# Changing a minibinder against Pseudomonas acylphosphatase

Target, acylphosphatase from Pseudomonas: MSRFTMHACVRGRVQGVGFRHATVQQASKLGIVGWVRNLPDGSVECLITGPQQAIDDMTDWLRTGPERAGVDSLELIARELQEFDRFEQR

Starting binder, 93 residues: MSKKINELYNKVWRLWILLQLYRPDLKGIHSKFSNDILALRSEFRKSKNPEKKIKILKKMIKYIKKALKLMDKESEEFKKAIEKKLKKIEKEL

Predicted complex (target, then binder):
């Protein structure tokens, strides 16, 4: 099964609302590997790797995030395949 | 019919991914259409109506074609290859 890597940038009220923790939980549930981190400009950045169905489910979730988040936009760009042992909060 | 439509969706989506991987330096083009294509993908995955799903796929193909038009002269072989694949998909819709 083919695996893909996507870079995601999430903007809106996405820091200080449990976004990174929720992202780790969702990625674990879907079998996604990679990482998530806060950026100084207030956005949340992540790199996600997995099969296409898992990536589709993960990126649909990122458009909304956890209940307390207010996602204004999601930028999603393909990257060269990168593998990780797990999904980490950074 | 539903299985066939999902197969065509996977092909269209993977062509969009290939375009991004081929020319990652064209970030302005990818960014311009990314939100629209993501919204269409979300509508496709939520819809249960085969006719609506086909309309959504046709819109996604239109966006890919617009992105191809913005590619430079050096990308002509890649553009032709993608256009050929899109024509095959359109014949099956």
């Amino acid at each position: 099964m083919s695996r893909f890597t996507m870079h995601a940038c999430v903007r809106g009220r996405v820091q200080g609302v449990g976004f990174r923790h929720a992202t780790v939980q969702q990625a674990s549930k879907l079998g996604i590997v990679g990482w998530v981190r806060n950026l100084p400009d207030g956005s949340v950045e992540c790199l996600i790797t997995g099969p296409q169905q898992a990536i589709d489910d993960m990126t649909d979730w990122l458009r909304t995030g956890p209940e307390r988040a207010g996602v204004d936009s999601l930028e999603l760009i393909a990257r060269e395949l990168q593998e990780f042992d797990r999904f980490e909060q950074r | 019919m539903s299985k066939k439509i999902n197969e065509l969706y996977n092909k269209v989506w993977r062509l969009w991914i290939l375009l991004q991987l081929y020319r990652p330096d064209l970030k302005g083009i990818h960014s311009k259409f990314s939100n629209d294509i993501l919204a269409l993908r979300s509508e496709f995955r939520k819809s249960k109506n085969p006719e609506k799903k086909i309309k959504i796929l046709k819109k996604m193909i239109k966006y890919i074609k617009k992105a191809l038009k913005l590619m430079d002269k050096e990308s002509e072989e890649f553009k032709k290859a993608i256009e050929k694949k899109l024509k095959k998909i359109e014949k099956e819709l």

The site on the target combined a helix (Q52 to R63, including the acidic D56, D57 and D60), largely hydrophobic strands (F4, M6 and L74 to A78) and the loop residues R79 and E80. The binder met it with its first two helices.

All structures and outcomes here were computed, without experimental confirmation. Each round changed the template, meaning the best binder so far, and was compared with it.

## Round 1

The variant with R to E at position 14 and R to N at position 41 was predicted to gain affinity. On binder helix 1, E14 packed against target F4, which R14 had only grazed. On helix 2, N41 gave up the arginine's salt bridges to target D56 and D60 and hydrogen bond to T59. Binder W13 gained packing on target F4 and I55 and a hydrogen bond to D56, which may have outweighed those losses. Both changes entered the template.

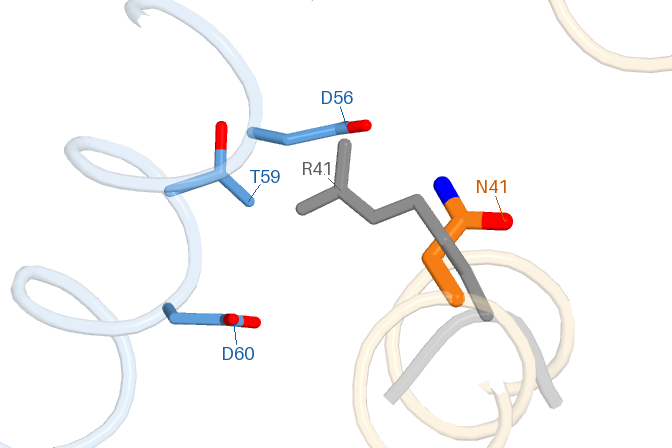
R to N at position 41 near target D56, T59 and D60, with the old side chain gray, the new one orange and target residues blue. Here and below, any dashes link polar atoms that lie close in one sampled model; the text goes by what most predictions agree on, which may be fewer bonds.

## Round 2

Changing E to Q at position 14 and R to Y at position 45 sharply decreased predicted affinity. No reliable bound structure emerged. E14 had rested on target F4, while R45, on helix 2, had formed salt bridges with target D57 and D60. Losing a positive charge at this acidic patch was a plausible cause, though untested alone.

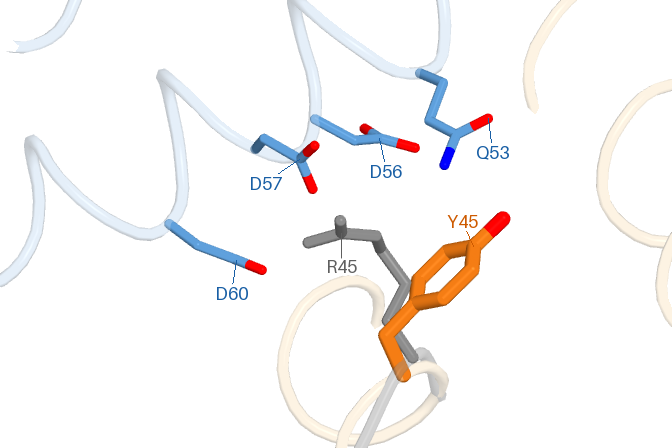
R to Y at position 45, overlaid on the template's pose, near target Q53, D56, D57 and D60.

## Round 3

Tighter binding was computed for A to D at position 39. The alanine, on helix 2, had scarcely reached target R63. Aspartate formed a salt bridge with it, and the backbone of binder L38 gained a hydrogen bond to the same arginine. Pairing opposite charges probably explained the gain, and D39 was kept.

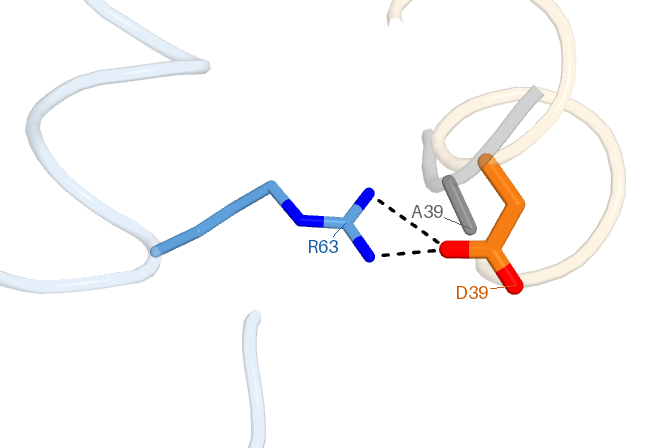
A to D at position 39 beside target R63.

## Round 4

Together, K to H at position 27 and D to E at position 39 were predicted to be roughly affinity-neutral. K27, on helix 2, had only brushed target I77, and histidine found no lasting partner. E39 preserved the salt bridge to target R63, although binder L38 lost its backbone hydrogen bond. Either acid seemed acceptable, and the template stayed.

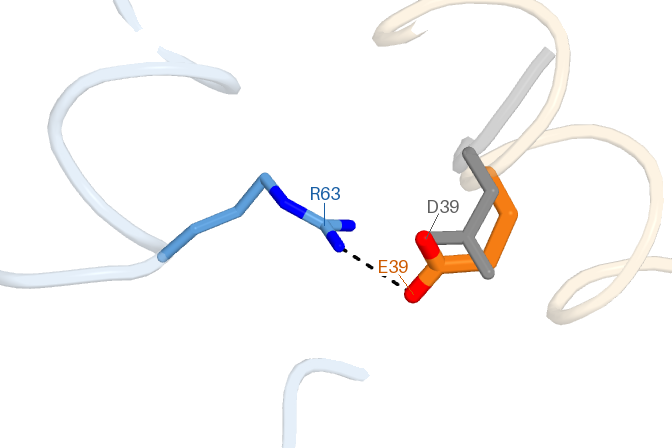
D to E at position 39 beside target R63.

## Round 5

The variant with Y to R at position 9 lost predicted affinity. On helix 1, a salt bridge to target D56 replaced the tyrosine's hydrogen bond. However, binder W13 lost its contacts with target F4 and D56, and binder S34 its hydrogen bond to the target L76 backbone. The new charge pair apparently did not repay those losses, so Y9 remained.

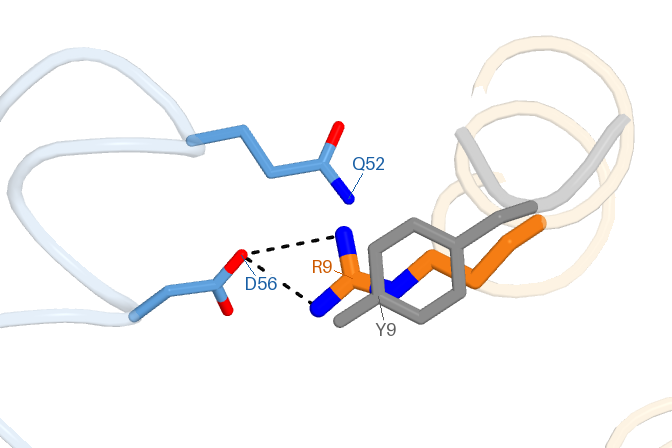
Y to R at position 9 near target Q52 and D56.

## Round 6

Changing L to G at position 21 and R to Y at position 45 greatly reduced predicted affinity. The complex could not be modelled with confidence. L21, on helix 1, had packed against target A78 and R79, and R45 had paired with target D56, D57 and D60. Glycine offers no side chain and tyrosine no positive charge, so either could have been responsible.

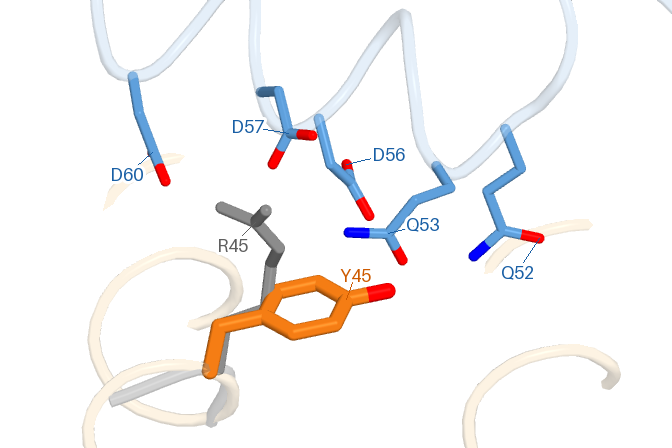
R to Y at position 45, overlaid on the template's pose, near target Q52, Q53, D56, D57 and D60.

## Round 7

Weaker binding was computed for Q to M at position 20 with S to Q at position 34. M20, on helix 1, packed on target M6 and A78 but lost glutamine's hydrogen bond to the A78 backbone. Q34, on helix 2, kept the bond to the target L76 backbone and added packing there.

Elsewhere, binder K27 gained a salt bridge to target E75, binder I17 left target A78, and binder L38 traded its hydrogen bond to target R63 and its L74 contact for packing on R63. The lost hydrogen bonds may have tipped the balance. Neither change was kept.

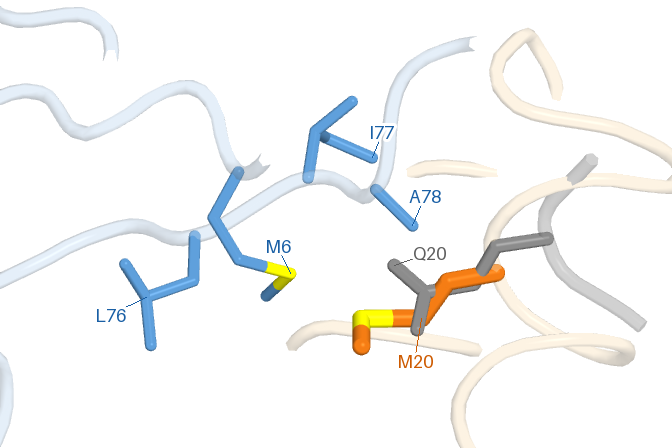
Q to M at position 20 near target M6, L76, I77 and A78.

## Round 8

The pair S to R at position 34 and N to Q at position 35 was predicted to enhance affinity. R34 exchanged serine's bond to the target L76 backbone for a salt bridge with E75 and packing on I77, a good match for a long side chain with a charged tip. Position 35 stayed marginal, skimming target L74 and now R63. R34 seemed the likelier contributor, and both were carried forward.

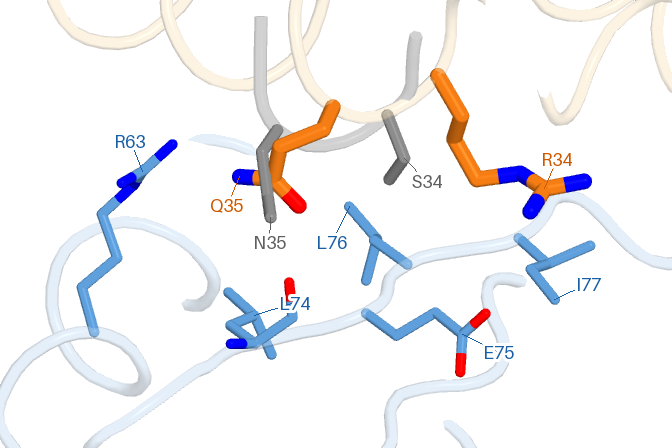
S to R at position 34 and N to Q at position 35 near target R63, L74, E75, L76 and I77.

## Round 9

With Y to Q at position 9, the binder lost much of its predicted affinity. Glutamine only grazed target Q52 and D56. The hydrogen bonds to D56 from both binder Y9 and W13 disappeared, though binder N41 gained one. As with arginine, this suggested that tyrosine also helped hold W13 in place.

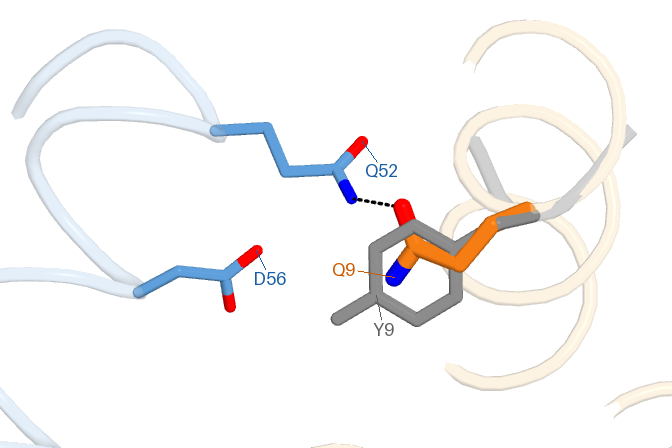
Y to Q at position 9 near target Q52 and D56.

## Round 10

Changing Q to F at position 20 decreased predicted affinity steeply. No dependable pose was found. Glutamine had packed on target A78 and hydrogen-bonded to its backbone. Like methionine, phenylalanine could not supply that bond, and its rigid ring may also have fitted poorly.

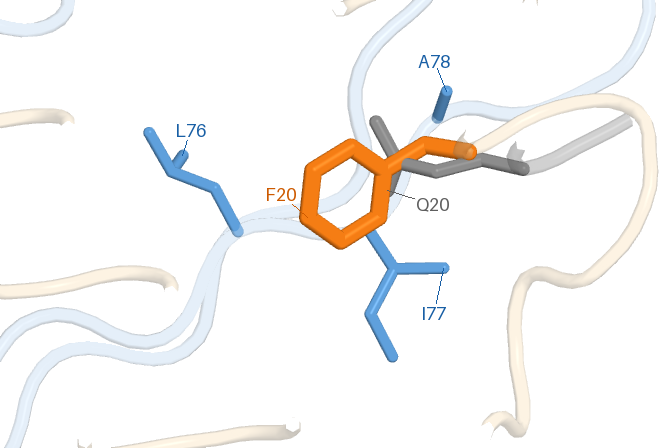
Q to F at position 20 near target L76, I77 and A78.

## Round 11

Much weaker binding was computed for Y to N at position 9 with L to I at position 21. The binder's placement became uncertain. Asparagine was perhaps too short to replace tyrosine's bond to target D56, while isoleucine, branching nearer the backbone, may have packed differently on target A78 and R79. Their effects could not be separated.

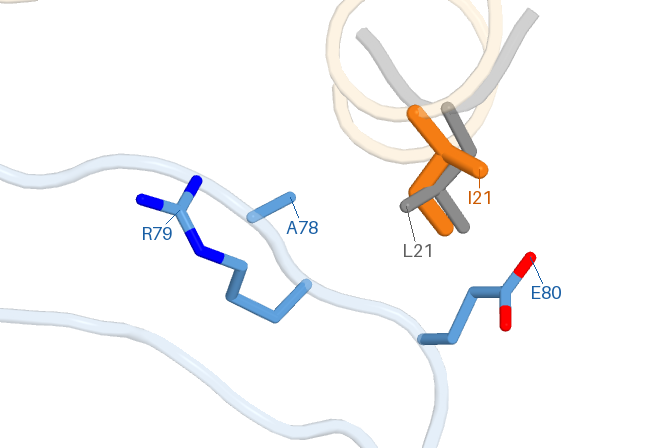
L to I at position 21 near target A78, R79 and E80.

## Round 12

The pair R to A at position 34 and D to E at position 39 was predicted to be strongly affinity-reducing. It yielded no trustworthy complex. Alanine could not reproduce arginine's contacts with target E75 and I77. Since E39 had preserved the salt bridge to target R63 in round 4, position 34 was the likelier cause.

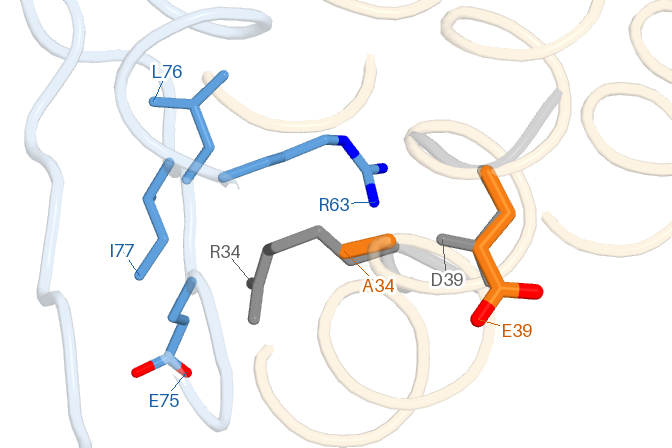
R to A at position 34 and D to E at position 39, overlaid on the template's pose, near target R63, E75, L76 and I77.

## Round 13

The variant with Q to R at position 20 suffered a large predicted loss of affinity. Its bound structure was unreliable. Arginine can donate hydrogen bonds, so that ability alone seemed insufficient. Glutamine's size and neutral amide probably suited the target A78 backbone better than any replacement tried.

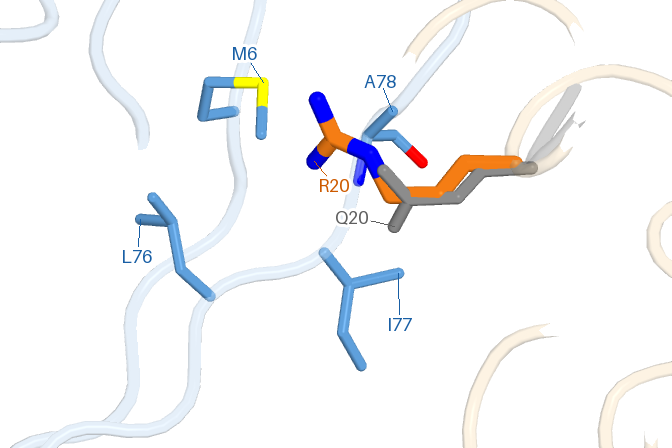
Q to R at position 20, overlaid on the template's pose, near target M6, L76, I77 and A78.

## Round 14

Changing L to W at position 38 and S to T at position 42, both on helix 2, greatly decreased predicted affinity. W38 kept target L76 and reached M6, but lost leucine's packing on L74 and backbone bond to R63. T42 lightly touched target D60 and R63, where serine had brushed R63. The bulky tryptophan was the more probable cause.

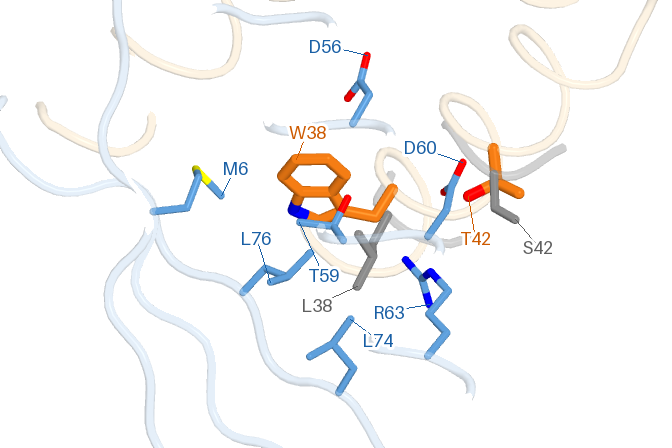
L to W at position 38 and S to T at position 42 near target M6, D56, T59, D60, R63, L74 and L76.

## Round 15

Far weaker binding was computed for N to H at position 10 with S to D at position 42. No convincing pose remained. N10, on helix 1, had packed against and hydrogen-bonded to target Q52, a fit histidine may have spoiled. Aspartate at 42 might have attracted target R63 but been repelled by D60. The cause stayed unresolved.

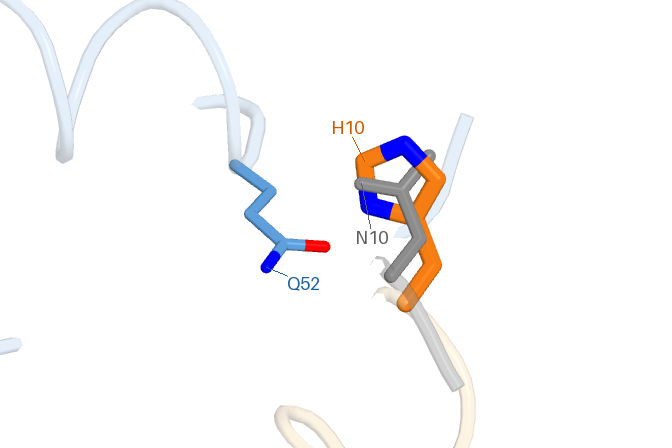
N to H at position 10 beside target Q52.

## Round 16

The pair I to V at position 17 and K to Q at position 27 was predicted to enhance affinity. On helix 1, the smaller V17 packed on target F4, whereas isoleucine had lain against M6 and A78. Neither residue at 27 held a stable contact. Valine may have fitted more snugly, but the contacts did not clearly explain the gain. Both changes joined the template.

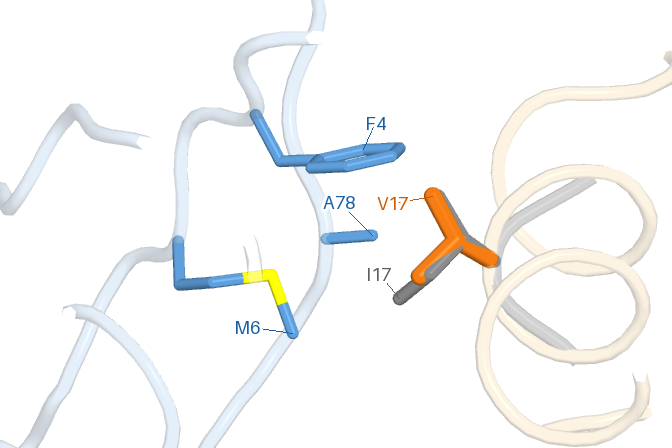
I to V at position 17 near target F4, M6 and A78.

## Round 17

The variant with Y to R at position 9 and H to M at position 30 lost predicted affinity. Position 30, on helix 2, had no persistent target contact either way. R9 again paired with target D56, and binder W13 again lost its bond to that residue, while binder N41 gained one. Binder S42 and R45 also lost packing on target R63 and D60, respectively. The echo of round 5 pointed to position 9.

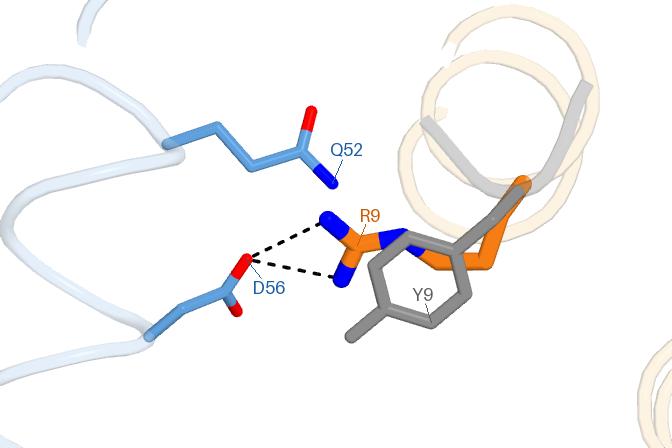
Y to R at position 9 near target Q52 and D56.

## Round 18

Changing V to T at position 17 and R to Q at position 45 sharply lowered predicted affinity. No well-defined complex resulted. Threonine introduced a hydroxyl where valine had met target F4, and glutamine lacked the charge for salt bridges to target D56, D57 and D60. Either loss could have mattered.

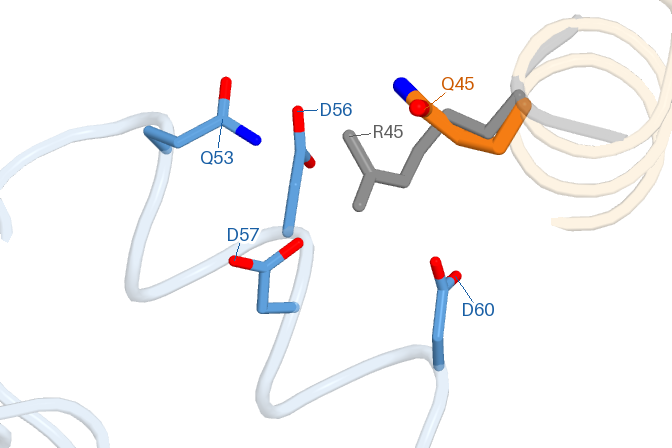
R to Q at position 45, overlaid on the template's pose, near target Q53, D56, D57 and D60.

## The final design

The best design came from round 16 and carried E14, V17, Q27, R34, Q35, D39 and N41. It was predicted to bind far better than the starting binder, with a confidently modelled interface.

Final binder: MSKKINELYNKVWELWVLLQLYRPDLQGIHSKFRQDILDLNSEFRKSKNPEKKIKILKKMIKYIKKALKLMDKESEEFKKAIEKKLKKIEKEL

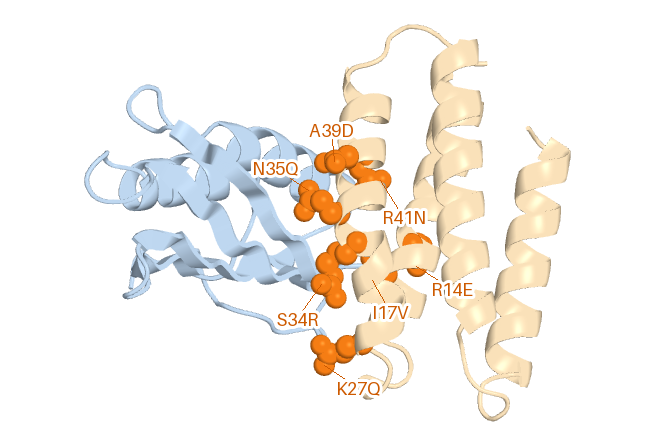
The final complex, with the target pale blue, the binder pale orange and side chains that differ from the start as orange spheres.

## What this target wants

Along the target helix, the predictions favored binder Y9 and W13 hydrogen-bonding to D56, binder N10 against Q52, and an acid at position 39 facing R63. They also favored keeping binder R45 at the target's acidic patch, although it was never changed alone.

Along the strands, they favored hydrophobic packing, with binder W13 and V17 on target F4, binder L21 on A78 and R79, and binder L38 on L74 and L76. Binder Q20 supplied a neutral amide for the target A78 backbone, and binder R34 a long, positive side chain for target E75 and I77.

The clearest changes to avoid were replacements of binder Y9 or Q20. Paired changes also argued against tryptophan at 38, alanine at 34 and an uncharged residue at 45. A salt bridge was no guarantee of better predicted binding, and its value seemed to depend on how the neighboring contacts fared.